Side-chain swaps in a minibinder against a Pseudomonadota ferredoxin

The target is a ferredoxin from Pseudomonadota, or possibly one domain of it: MYVILTSKPGQFRTEIADGLRPLAAYDYLFYGIRKATFVIAELVEETKVRVIDEAWSPPIVNEVPSKFLEKFETPERALHELEHLITFGHMDTKLRKR

The starting design is an 88-residue minibinder: GKLYKDPIYPYGSLFNKNGKPYFLQIRGLAVEKEDPETGEKYPAKVRRAVVIDLNDDDDKGSVQYFDSEADSPDEFNDFIEKVKEKIR

The predicted pose of the binder on its target:
Amino acid sequence: MYVILTSKPGQFRTEIADGLRPLAAYDYLFYGIRKATFVIAELVEETKVRVIDEAWSPPIVNEVPSKFLEKFETPERALHELEHLITFGHMDTKLRKR
Amino acid sequence: GKLYKDPIYPYGSLFNKNGKPYFLQIRGLAVEKEDPETGEKYPAKVRRAVVIDLNDDDDKGSVQYFDSEADSPDEFNDFIEKVKEKIR
Repeated sequence: MYVILTSKPGQFRTEIADGLRPLAAYDYLFYGIRKATFVIAELVEETKVRVIDEAWSPPIVNEVPSKFLEKFETPERALHELEHLITFGHMDTKLRKR
Repeated sequence: GKLYKDPIYPYGSLFNKNGKPYFLQIRGLAVEKEDPETGEKYPAKVRRAVVIDLNDDDDKGSVQYFDSEADSPDEFNDFIEKVKEKIR
């Protein structure tokens, strides 16, 4: 099964936990500006994903159990979901593979 | 064209309410809609906000669902702000 991990520059970042195997990373570009980064990863073993809230000094670590993450049968289905979610009418939104 | 500050929250985000951390996911939800003029049914997707309470340790977890039919980024951002007001 595959999951999507999100980071937003200046807001929070998501660490790759031991139970995850990263496969691909994409920058979300909104009118050419990077607003987020997505990592599509294989969930090899259930784990807790560290989501680090960078709005605080020092940053606050929050753990998100992987059981609550949406699961995809293939990396292609995960990418298709991201492409759908970024689409609003004719807005200039793109996923750029890293 | 319109310029939106941050109109799309395509997957996950962290936020705090009353000192408690929550994780917000946006998921596509497949629904069946009906054309009001013809009665024709067709498949569609709407956006679902999934709110996970990160302080809940019980076996069931604490997950809340809110569906949006917003068709613009401004309406969707308003929906998300209302979701944040409605959670406990």

The site spans the ferredoxin's strands and a neighbouring helix. The strands offer hydrophobic side chains such as I4, F38, V51 and V64, alongside polar K8, D53 and N62. The helix presents E81, H84 and L85, and loops add E70, F88 and M91. All structures and changes in binding here come from computation, not experiment. Each mutant is made from and compared with the incumbent, the best design so far, and swaps always refer to the binder.

The first mutant, G28L, ranks better. In the binder's second strand, glycine offers only a backbone hydrogen bond to target E81. Leucine keeps that bond and lies against E81, H84 and L85 of the target helix, probably burying surface that glycine leaves open. This becomes the incumbent.

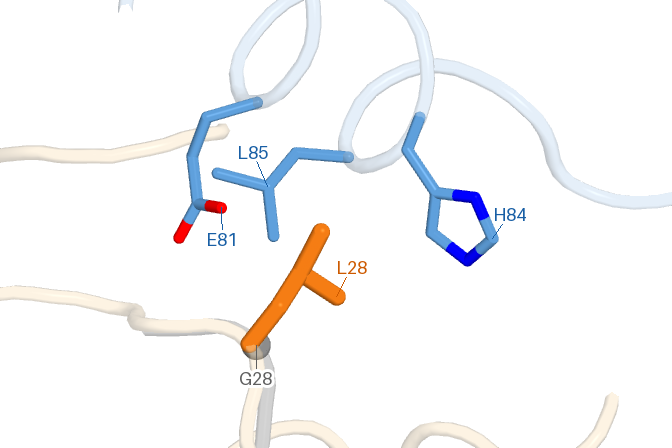
G28L beside target E81, H84 and L85, with the old residue in gray, the new in orange and the target in blue. Here and below, any dashes link polar atoms that lie close in one sampled model; some don't hold up in repeat predictions, and the text doesn't count them.

P10I+R27M+V63I+P73Y ranks far worse. Methionine loses the arginine's hydrogen bond to the backbone of target F68, the tyrosine in the binder's helix reaches target F30, and the binder shifts on the site. Either the lost bond or the added bulk could be responsible.

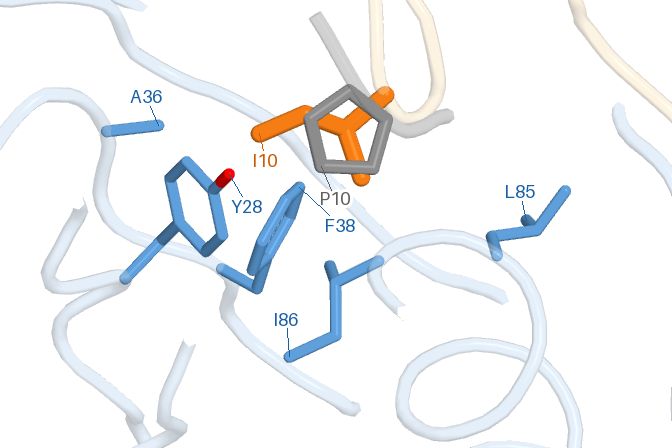
P10I with target Y28, F38, L85 and I86.

With Y11L+D59G, predicted affinity falls. The binder's loop tyrosine touches target I4, E70, F72, L82 and L85; leucine retains only I4, though its backbone bonds to target T6. Glycine 59 also drops a backbone bond to target K67. Leucine may be too short for this pocket.

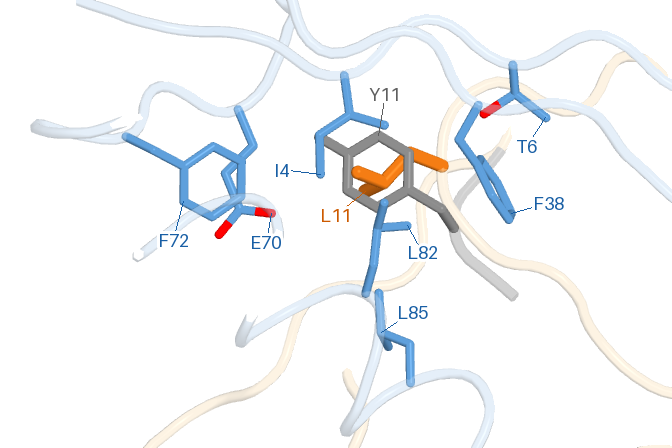
Y11L among target I4, T6, E70, F72, L82 and L85.

L3R+P10L+N16D+L54F is predicted to bind far worse. Phenylalanine 54 spreads over target E63, V64, P65 and F68, but the binder moves and position 10 loses its hold. The hydrogen bond from position 16 to target D53 also goes, plausibly because the two aspartates repel.

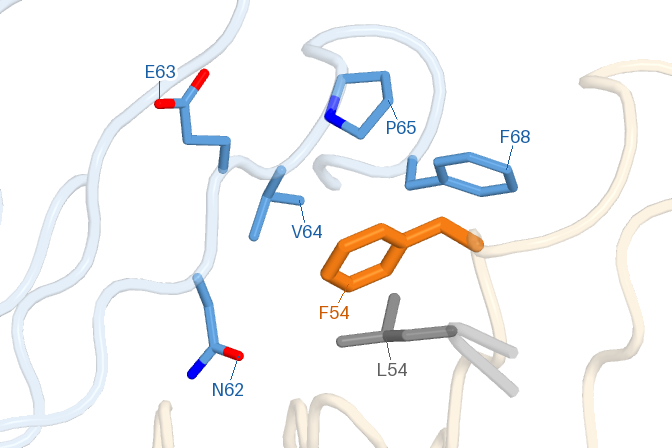
L54F near target E63, V64, P65 and F68, with the old binder laid onto the new pose.

N16Y+F23Y is predicted to be advantageous and is carried forward. In the binder's first strand, asparagine bonds only to target D53, whereas tyrosine rests against D53 and bonds to target N62 as well. Position 23 still meets target V51 and V64, so the contacts point toward position 16, though neither swap is tested alone.

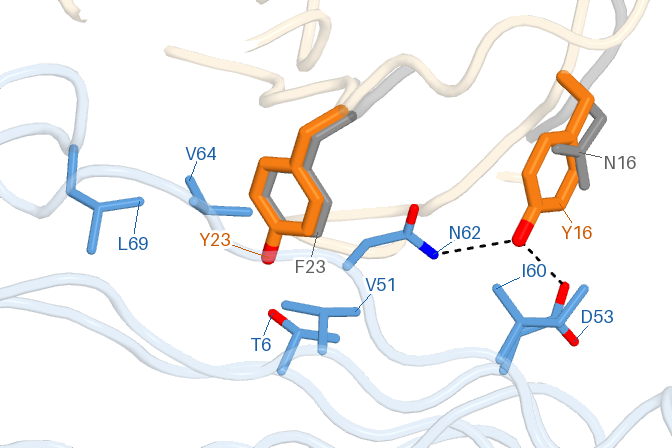
N16Y and F23Y with target V51, D53, N62 and V64.

L3I+Y11K+L14I+S72T ranks worse. Lysine 11 forms salt bridges with target E70 and E81 but gives up the ring's contacts with F38, F72 and L82. Isoleucine 14 loses target F12 and D53. The charge pairs apparently do not repay the lost packing.

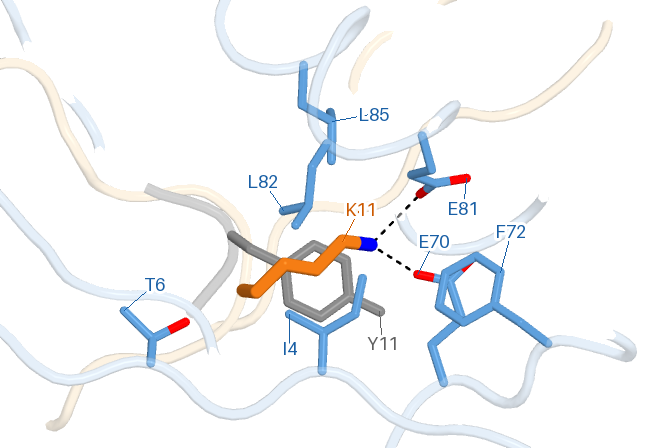
Y11K among target I4, E70, F72, E81 and L82.

Predicted affinity falls steeply for Y16V+K45Q+A70V+P73D. This mutant cannot be placed reliably on the target, so its contacts are unknown. Valine cannot make the tyrosine's side-chain hydrogen bonds, and aspartate 73 would bring a charge to the greasy target pair F88 and M91; either could hurt.

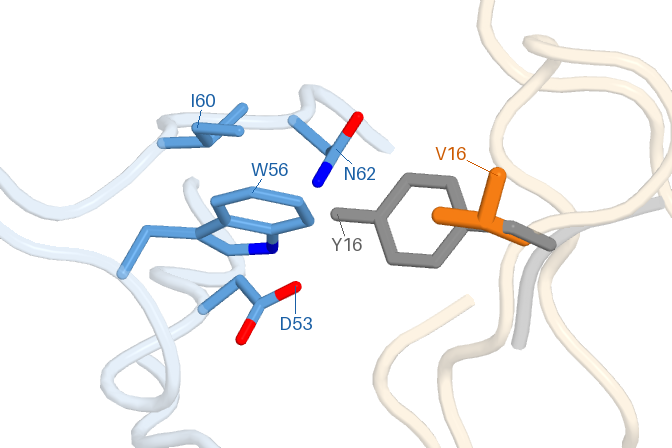
Y16V near target D53 and N62, with the mutant laid onto the earlier design's pose.

K2R+R27Q+L28Y+R47K is predicted to be damaging. Both replaced arginines donate hydrogen bonds to the target backbone, R27 at F68 and R47 at H84, L85 and T87, and neither replacement keeps them. Tyrosine preserves most of the leucine's contacts, so suspicion falls mainly on the missing guanidinium groups.

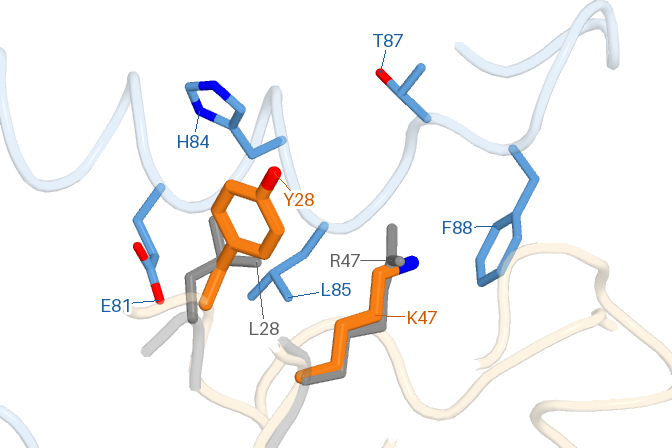
L28Y and R47K against target E81, H84, L85, T87 and F88.

Y23I+D59V+D71W+S72N is predicted to bind worse. Isoleucine still meets target V51 and V64, and the other swapped positions only graze the target to begin with. The cost may be indirect, since binder Y11 loses target F38 and binder L14 loses target N62.

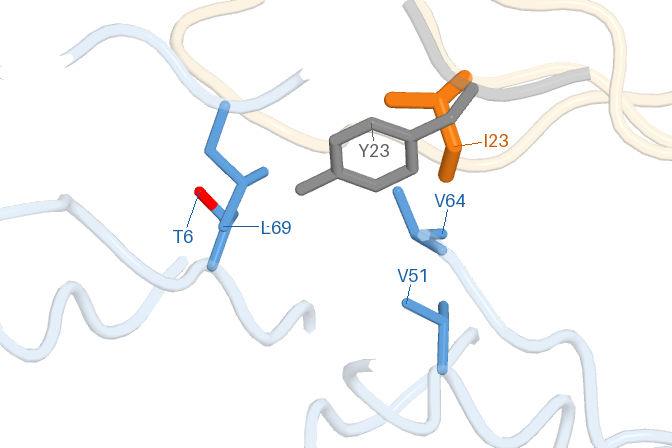
Y23I beside target V51, V64 and L69.

Predicted affinity rises with I8Q+P10I+D57A+K60D, which becomes the incumbent. Proline 10 by now only brushes the target, whereas isoleucine settles on target Y28 and F38. Glutamine 8 adds a backbone bond to target K8, and alanine 57 finds target P65 and F68. Closer loop packing is a reasonable explanation, and evidently P10I can belong to a better design as well as a much worse one.

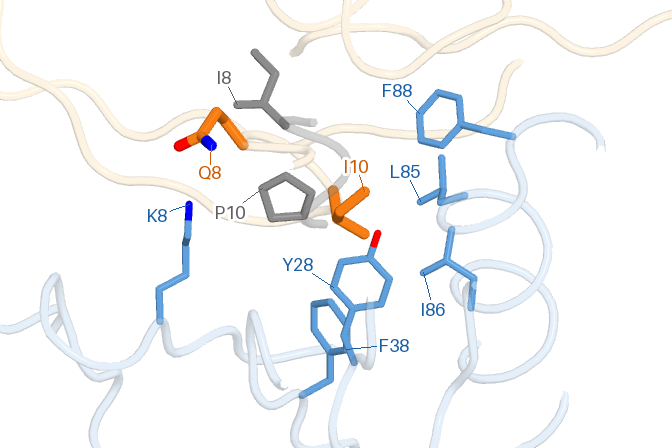
P10I and I8Q with target K8, Y28 and F38.

P21L ranks far worse. Leucine actually makes fuller contact with target N62 than proline does, so local contacts do not explain the result. Proline may help shape the binder's second strand; farther away, binder D6 loses a salt bridge to target K35.

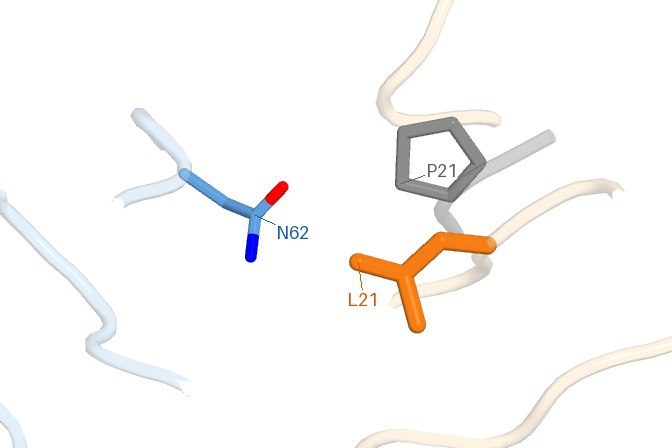
P21L beside target N62.

D58V is predicted to be tolerated, ranking about level, and the incumbent stays. This loop residue bonds to target K67 through its backbone before and after, which probably explains why the side chain matters little.

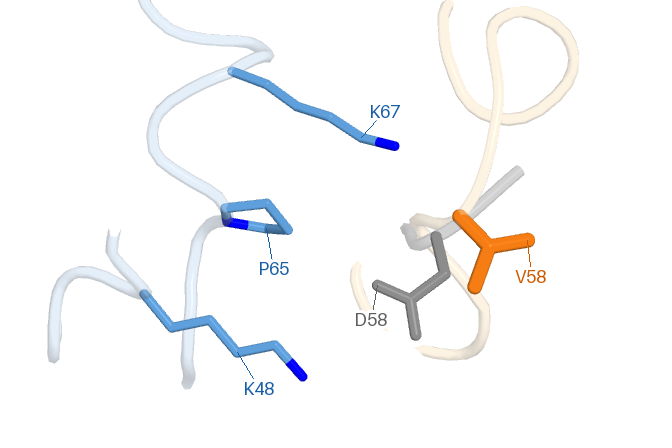
D58V near target K48, P65 and K67.

Y11R+D71P leaves predicted affinity about unchanged and is not kept. Arginine loses target L82 and L85 but holds I4 and F38 and forms a salt bridge with E70, while position 71 gives up only a glancing touch. Unlike lysine earlier, arginine retains target F38, which may help it stand in for the ring.

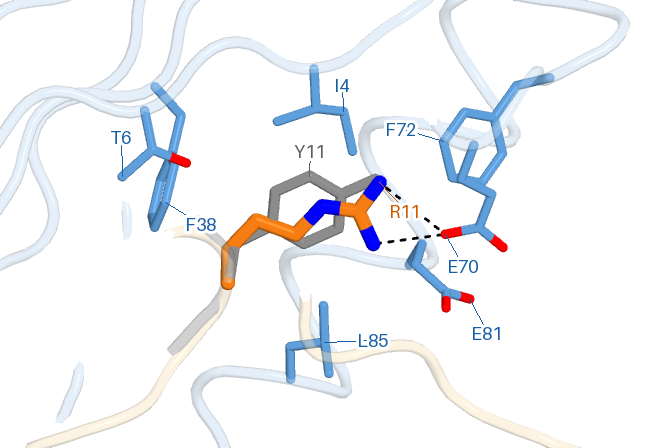
Y11R among target I4, F38, E70 and L85.

Y4P+Q25E+V46I+P73A is predicted to bind better and takes over as incumbent. Glutamate 25 keeps the bond to the backbone of target E70 and adds contact with L69, despite lying near E70's like charge. Proline 4 keeps only target Y31, while binder D6 and P7 pick up the F30 and M91 it vacates. Alanine 73 still meets target F88 and M91, and position 46 stays off the interface. No single swap clearly accounts for the gain.

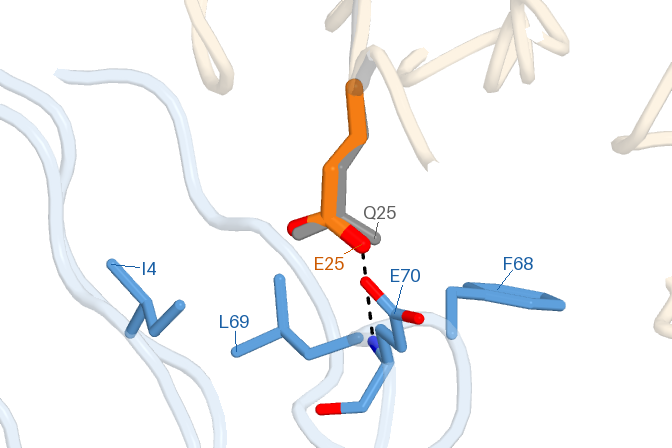
Q25E beside target F68, L69 and E70.

Y11P+G12I+L14V+R27S is predicted to be severely damaging. Hydrogen bonds vanish from position 11 to target E70, from 12 to T6 and from 27 to F68, and valine 14 reaches only target V51. Proline followed by a branched residue may also distort the entry to the binder's first strand.

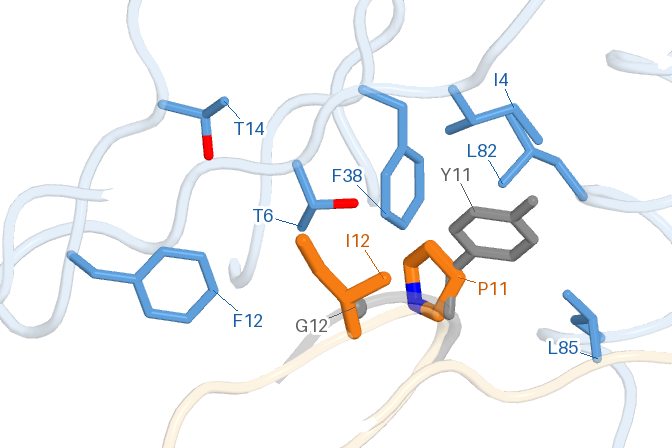
Y11P and G12I with target T6, F12, F38 and L82.

P4Y+Y11F+L14I+Y23F ranks about the same, so the incumbent stands. Phenylalanine 11 loses the bond to target E70 but keeps the hydrophobic contacts and adds F72, suggesting that the hydroxyl is dispensable. Isoleucine 14 holds target F12 this time, and phenylalanine 23 stays on target V64.

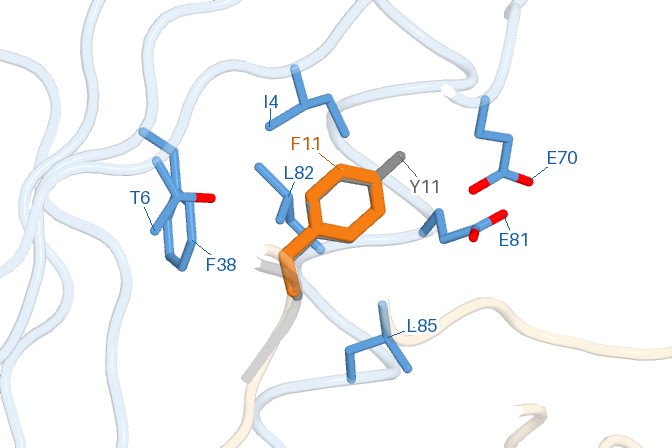
Y11F among target I4, F38, E70, L82 and L85.

I10P+Y23F+L28G+A73P, all returns to starting residues, ranks worse. Glycine gives up the packing against the target helix, and proline 10 loses target I86 and F88, while positions 23 and 73 keep their partners. This agrees with the gain from G28L alone.

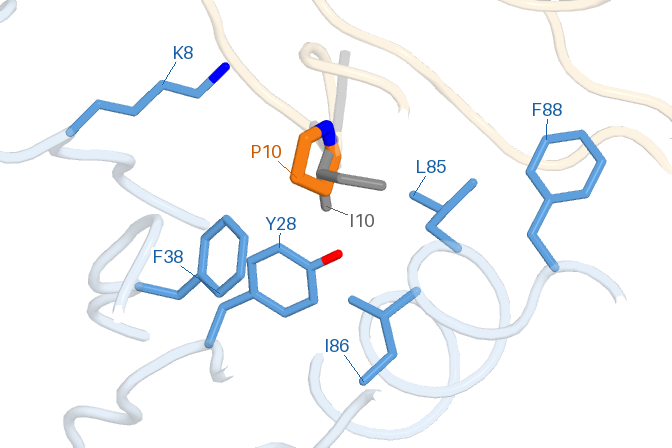
I10P with target Y28, F38, I86 and F88.

The best design overall is therefore Y4P+I8Q+P10I+N16Y+F23Y+Q25E+G28L+V46I+D57A+K60D+P73A. It ranks far better than the start, and its interface is predicted with confidence.

Its sequence is: GKLPKDPQYIYGSLFYKNGKPYYLEIRLLAVEKEDPETGEKYPAKIRRAVVIDLNDADDDGSVQYFDSEADSADEFNDFIEKVKEKIR

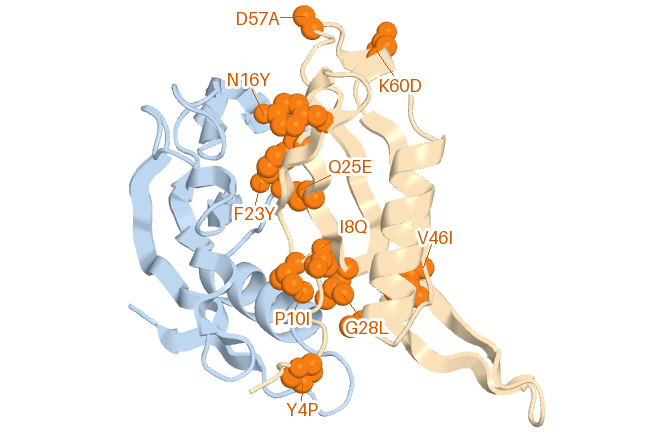
The whole final complex, with the target pale blue, the binder pale orange and side chains that differ from the start as orange spheres.

The predictions favor a binder that covers both the target's strands and its helix with hydrophobic side chains. The clearest case is leucine at binder position 28, against target H84 and L85. Evidence from combined swaps supports isoleucine at 10, leucine or perhaps isoleucine at 14, and an aromatic ring at 23. Position 11 appears to need a large side chain reaching target I4 and F38: tyrosine, phenylalanine or even arginine. Around this core, the favored designs have tyrosine at 16 bonding to target D53 and N62, and arginines at 27 and 47 bonding to the target backbone.

The predictions also favor keeping binder P21, where leucine alone is very costly, and, less certainly, G12. Changes to avoid, though seen only in combination, include leucine, lysine or proline at 11, aspartate or valine at 16, a bulky or charged residue at 73, and loss of either arginine.